A small, partly nonpolar surface bordered by polar and charged groups poses a chemical problem: a binder must cover the greasy parts while repaying any polar group it strips of water. Here that surface belongs to an integrase SAM-like N-terminal domain-containing protein from Xanthomonas, and the binder is a nanobody. All structures and outcomes are model predictions, so experiments might tell a different story.

Target sequence: MTLSALIDRYVKDLGKFRPMSATRGNLKRCEESLGEREVTTLTGQDILTHIGQRKAGPATVTIELGFLDEVLAAGRSLWSMTIPDVATATRPVLRRAGAIAKPVSATGGRRRRSWTT

Starting nanobody: EVQLVESGGGLVRAGGSLRLSCAASLRPGSFGRLSMGWFRQDPGKEREFVAAILWSDGSTSYPDSVKGRFTISKDNARNAVYLQMNNLKPEDTAVYYCAVGLFRGTGLEFFFYWGQGTQVTVSS

Numbering runs sequentially along each chain, without an antibody scheme. Initially, CDR1 lies along target G52 to A56. CDR3 spans target Q45 to T49 and V93 to A99, and joins CDR2 against the target's C-terminal tail around W115.

Round 1. Per the model, I53V probably boosts affinity for the target. This CDR2 side chain loses one carbon and only grazes target W115, before and after, so the contacts do not explain the gain. V53 enters the working design.

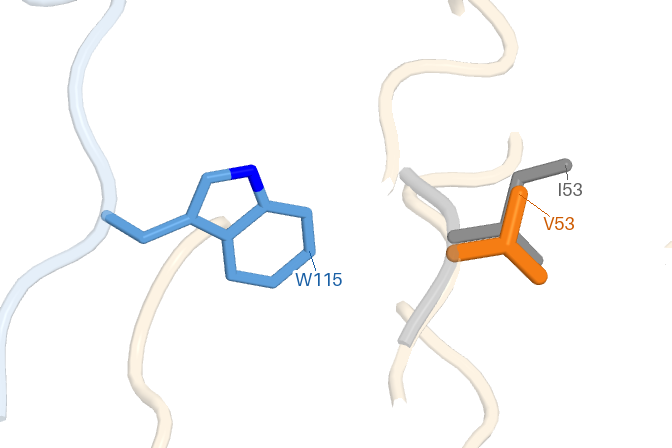
I53V beside target W115, with the old side chain gray, the new one orange and the target blue. In every panel, a dashed line is a polar contact in that particular model; the text counts only contacts that most of the models share.

Round 2. F103L/Y113F in the binder: likely a far poorer binder than the working design. In CDR3, F103 rested against target A99, while Y113 lay against target Q45 and hydrogen-bonded to T49. The variant cannot be placed reliably. Losing either the ring at 103 or the hydroxyl at 113 could be responsible, and neither replacement is kept.

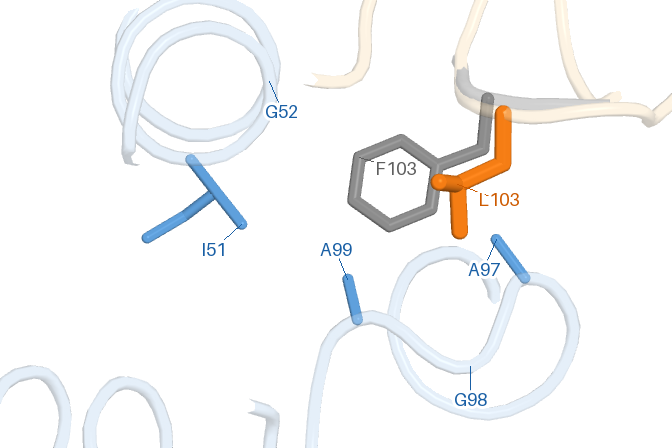
F103L with target I51, G52 and A97 to A99.

Round 3. With V53M/F112A under evaluation, the prediction is a much looser binder. M53 still just brushes target W115. In CDR3, F112 covered target Q45, L48 and T49, with a backbone hydrogen bond to Q45. In a shifted pose, A112 meets target F17 instead, and CDR1 loses its bonds to target G52 and Q53. A methyl probably cannot fill the ring's space, though the replacements are not separated. Both are dropped.

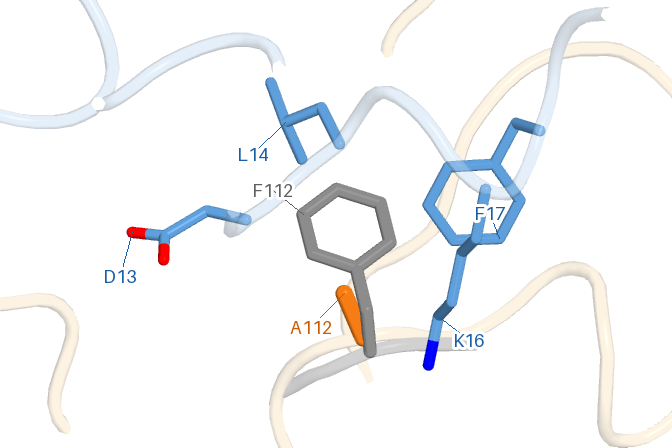
F112A near target D13, L14, K16 and F17, with the old binder laid onto the new pose.

Round 4. Benchmarked against the working design, V53I/L54Y/T106V ranks lower for predicted binding. I53 and Y54 in CDR2 meet target W115 much as their predecessors did. In CDR3, V106 keeps the backbone pairing with target T116 and adds contact with T117, but lacks threonine's side-chain bond to the T116 backbone. The pose shifts, again breaking CDR1's bonds to target G52 and Q53. Any of the three could contribute, and none is kept.

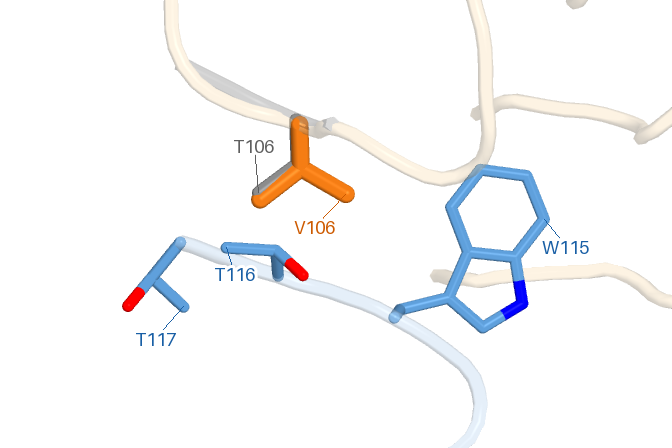
T106V with target W115 to T117, with the old binder laid onto the new pose.

Round 5. Per the model, R33W/L102Y/R104L probably lowers affinity sharply. R33 in CDR1 paired its backbone with target G52 and bonded to the backbone of R54 and A56. In CDR3, L102 touched target L94 and A97, while R104 lay along the tail, bonding to the backbone of target R112, R113 and T116. No dependable pose remains. Removing two arginines, both versatile hydrogen-bond donors, is a plausible cause, as is crowding at 102. All are rejected.

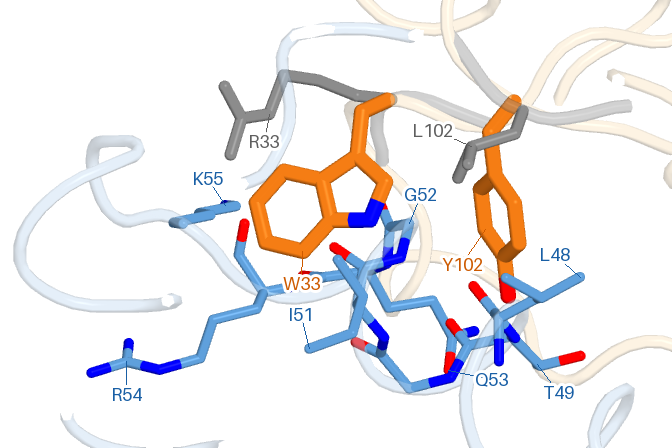
R33W and L102Y near target L48 to K55, with the variant laid onto the earlier pose.

Round 6. F103E in the binder: likely far poorer than the working design. A carboxylate replaces the ring against target A99, and the model cannot settle on a pose. The inference is that this nonpolar spot suits a ring and cannot repay the desolvation of a charge. F103 stays.

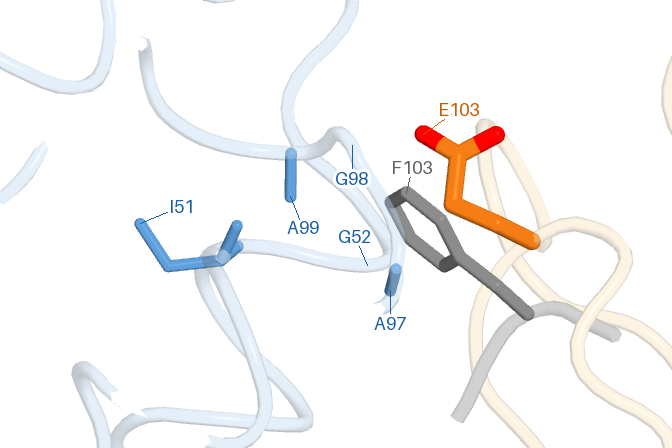
F103E with target I51, G52 and A97 to A99.

Round 7. Next under evaluation is P28F, and the result is predicted to bind about as tightly as the working design. The CDR1 proline had no lasting target contact. F28 makes a backbone hydrogen bond to target Q53, evidently without net benefit, and is not adopted.

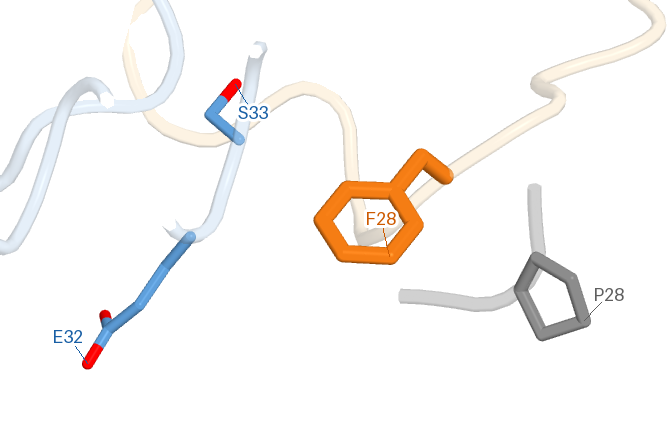
P28F near target E32 and S33, with the old binder laid onto the new pose.

Round 8. Benchmarked against the working design, L34F ranks far lower for predicted binding. L34 in CDR1 nestled against target T49 and G52, and with phenylalanine the placement becomes uncertain. Glycine lets a partner come very close to the helix, so a larger, rigid ring may simply not fit. L34 stays.

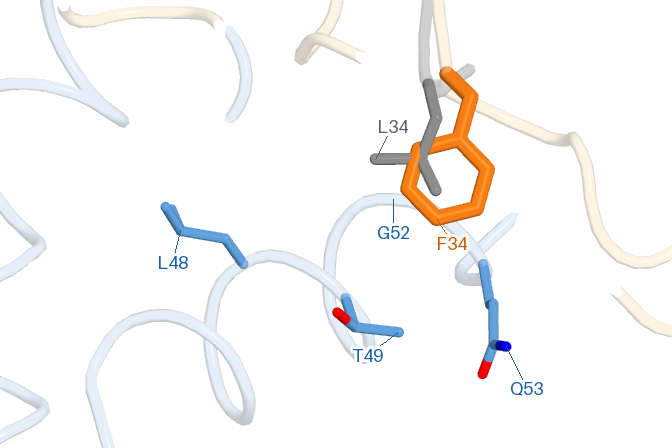
L34F with target L48, T49, G52 and Q53.

Round 9. Per the model, F112S probably lowers affinity greatly. The ring covering target Q45, L48 and T49 gives way to a small polar group, and no credible pose is found. This isolated replacement suggests that the patch needs a broad nonpolar face. F112 stays.

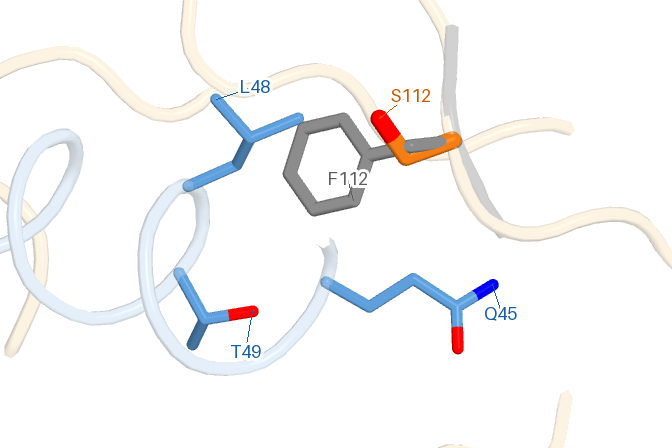
F112S with target Q45, L48 and T49, with the variant laid onto the earlier pose.

Round 10. F110Y/F112L in the binder: likely a much poorer binder. F110 in CDR3 lay across target V93, R96 and A97, whereas Y110 trades V93 for I100. L112 leaves the target's Q45 patch for T90 and V93, and binder S30, L34 and L102 lose contacts. Hydrophobicity alone may be insufficient at 112, although the added hydroxyl at 110 could share the blame. Both are dropped.

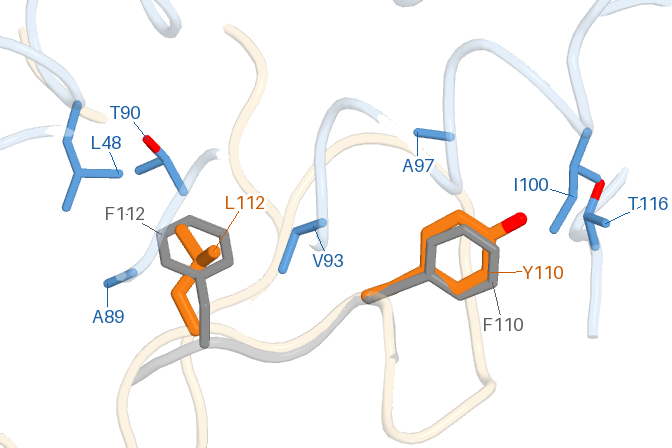
F110Y and F112L near target L48, T90, V93, A97 and I100, with the old binder laid onto the new pose.

Round 11. With G32R/R33I/S59R under evaluation, the prediction is a far looser binder. G32 in CDR1 skimmed target G52 and Q53, R33 bonded to the neighboring target backbone, and S59 in CDR2 grazed target W115. The variant has no trustworthy pose. Isoleucine cannot supply arginine's side-chain bonds, and the new arginines may crowd or repel these basic stretches of the target. The causes are entangled, and none of the replacements is kept.

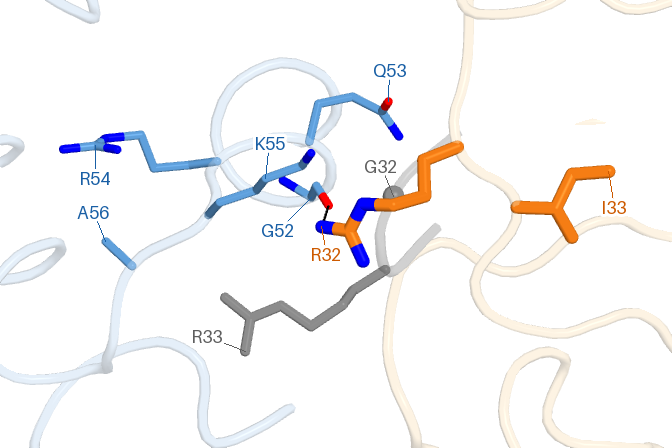
G32R and R33I with target G52 to A56.

Round 12. Benchmarked against the working design, T60M/F103Y/G105Q ranks higher for predicted binding. In CDR2, M60 loses threonine's backbone bond to target W115, while binder S59 gains a bond to that residue. Y103 keeps a ring against target A99. G105 in CDR3 hardly reached the tail, but Q105 leans on target A97 and hydrogen-bonds to T116. Binder L102 lets go of target L94. Glutamine's added reach may help, but no replacement can take sole credit. All three enter the working design.

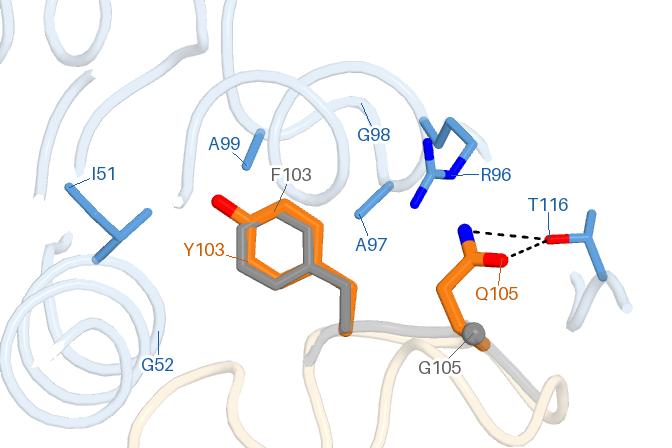
F103Y and G105Q with target I51, G52, R96 to A99 and T116.

Round 13. Per the model, P28F/M60T probably lowers affinity. F28 only brushes target Q53, and position 60 has marginal contact with target W115 either way. Binder S59 loses its bond to target W115, and binder R104 its bond to target R112. Since P28F was neutral earlier, M60 may support the tail contacts indirectly, though the background has changed. Neither is kept.

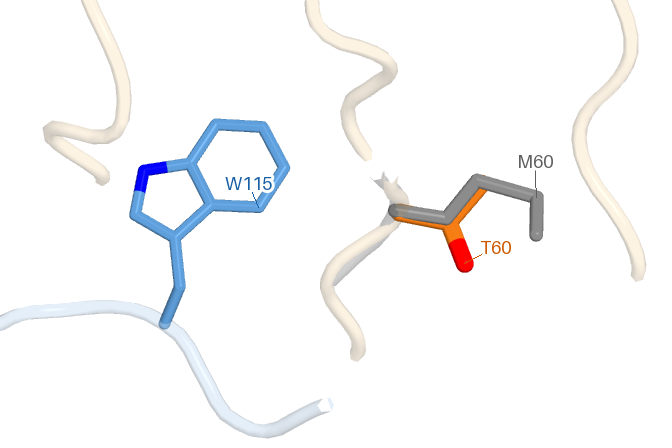
M60T beside target W115.

Round 14. F110Q in the binder: likely far poorer than the working design. The ring lay across target V93, R96 and A97, which glutamine scarcely reaches, and binder R104 loses its bond to target R112. A flexible amide seems a poor substitute for a flat face over valine, alanine and arginine's aliphatic stem. F110 stays.

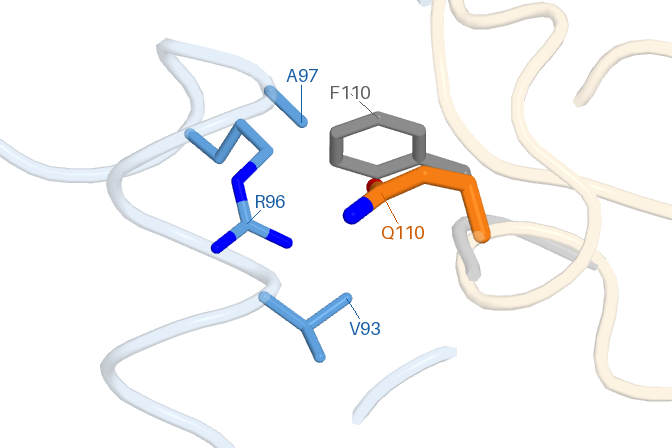
F110Q with target V93, R96 and A97.

Round 15. Under evaluation is P28F/M36I, and the result is predicted to be a tighter binder. Where proline had no stable contact, F28 now rests against target E32 and S33 and bonds through its backbone to Q53. Position 36, also in CDR1, has no steady target contact with either residue. Binder A52 and L54 release target W115, and binder E1 no longer sits near the like charge of target D46. P28F did not help in its other settings, so I36 may help position the loop, but this is untested. Both are kept.

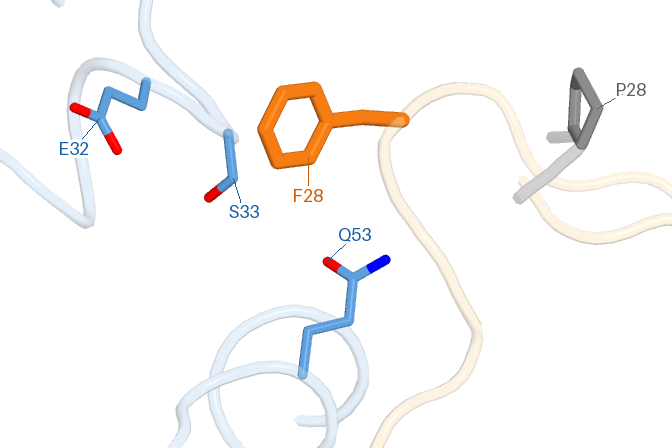
P28F with target E32, S33 and Q53, with the old binder laid onto the new pose.

The best design overall carries P28F/M36I/I53V/T60M/F103Y/G105Q. It is predicted to bind far better than the start, with a confidently modelled interface.

Final nanobody: EVQLVESGGGLVRAGGSLRLSCAASLRFGSFGRLSIGWFRQDPGKEREFVAAVLWSDGSMSYPDSVKGRFTISKDNARNAVYLQMNNLKPEDTAVYYCAVGLYRQTGLEFFFYWGQGTQVTVSS

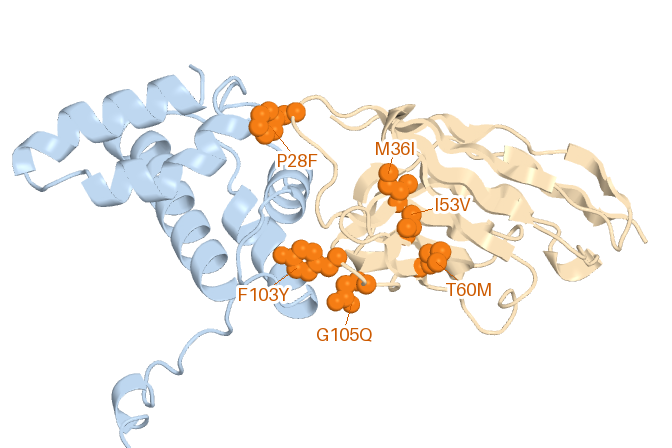
The final complex, with the target pale blue, the binder pale orange and side chains that differ from the start as orange spheres.

The predictions favor three aromatic anchors in CDR3: F112 over target Q45, L48 and T49, F110 over target V93, R96 and A97, and phenylalanine or tyrosine at 103 against target A99. In CDR1 they favor leucine at 34 against target T49 and G52, with binder S30 and R33 bonding along target G52 to A56. Binder R33, L102 and Y113 look worth keeping, though each was changed only alongside other residues. Binder Q105 against target A97 and F28 against target E32 and S33 extend the interface, but helped only in combinations. The target's tail appears a less certain foothold than its helices. The predictions argue against small or polar side chains at binder 112, an amide at 110, an acid at 103, extra bulk at 34, and changes that pull CDR1 away from target G52 and Q53.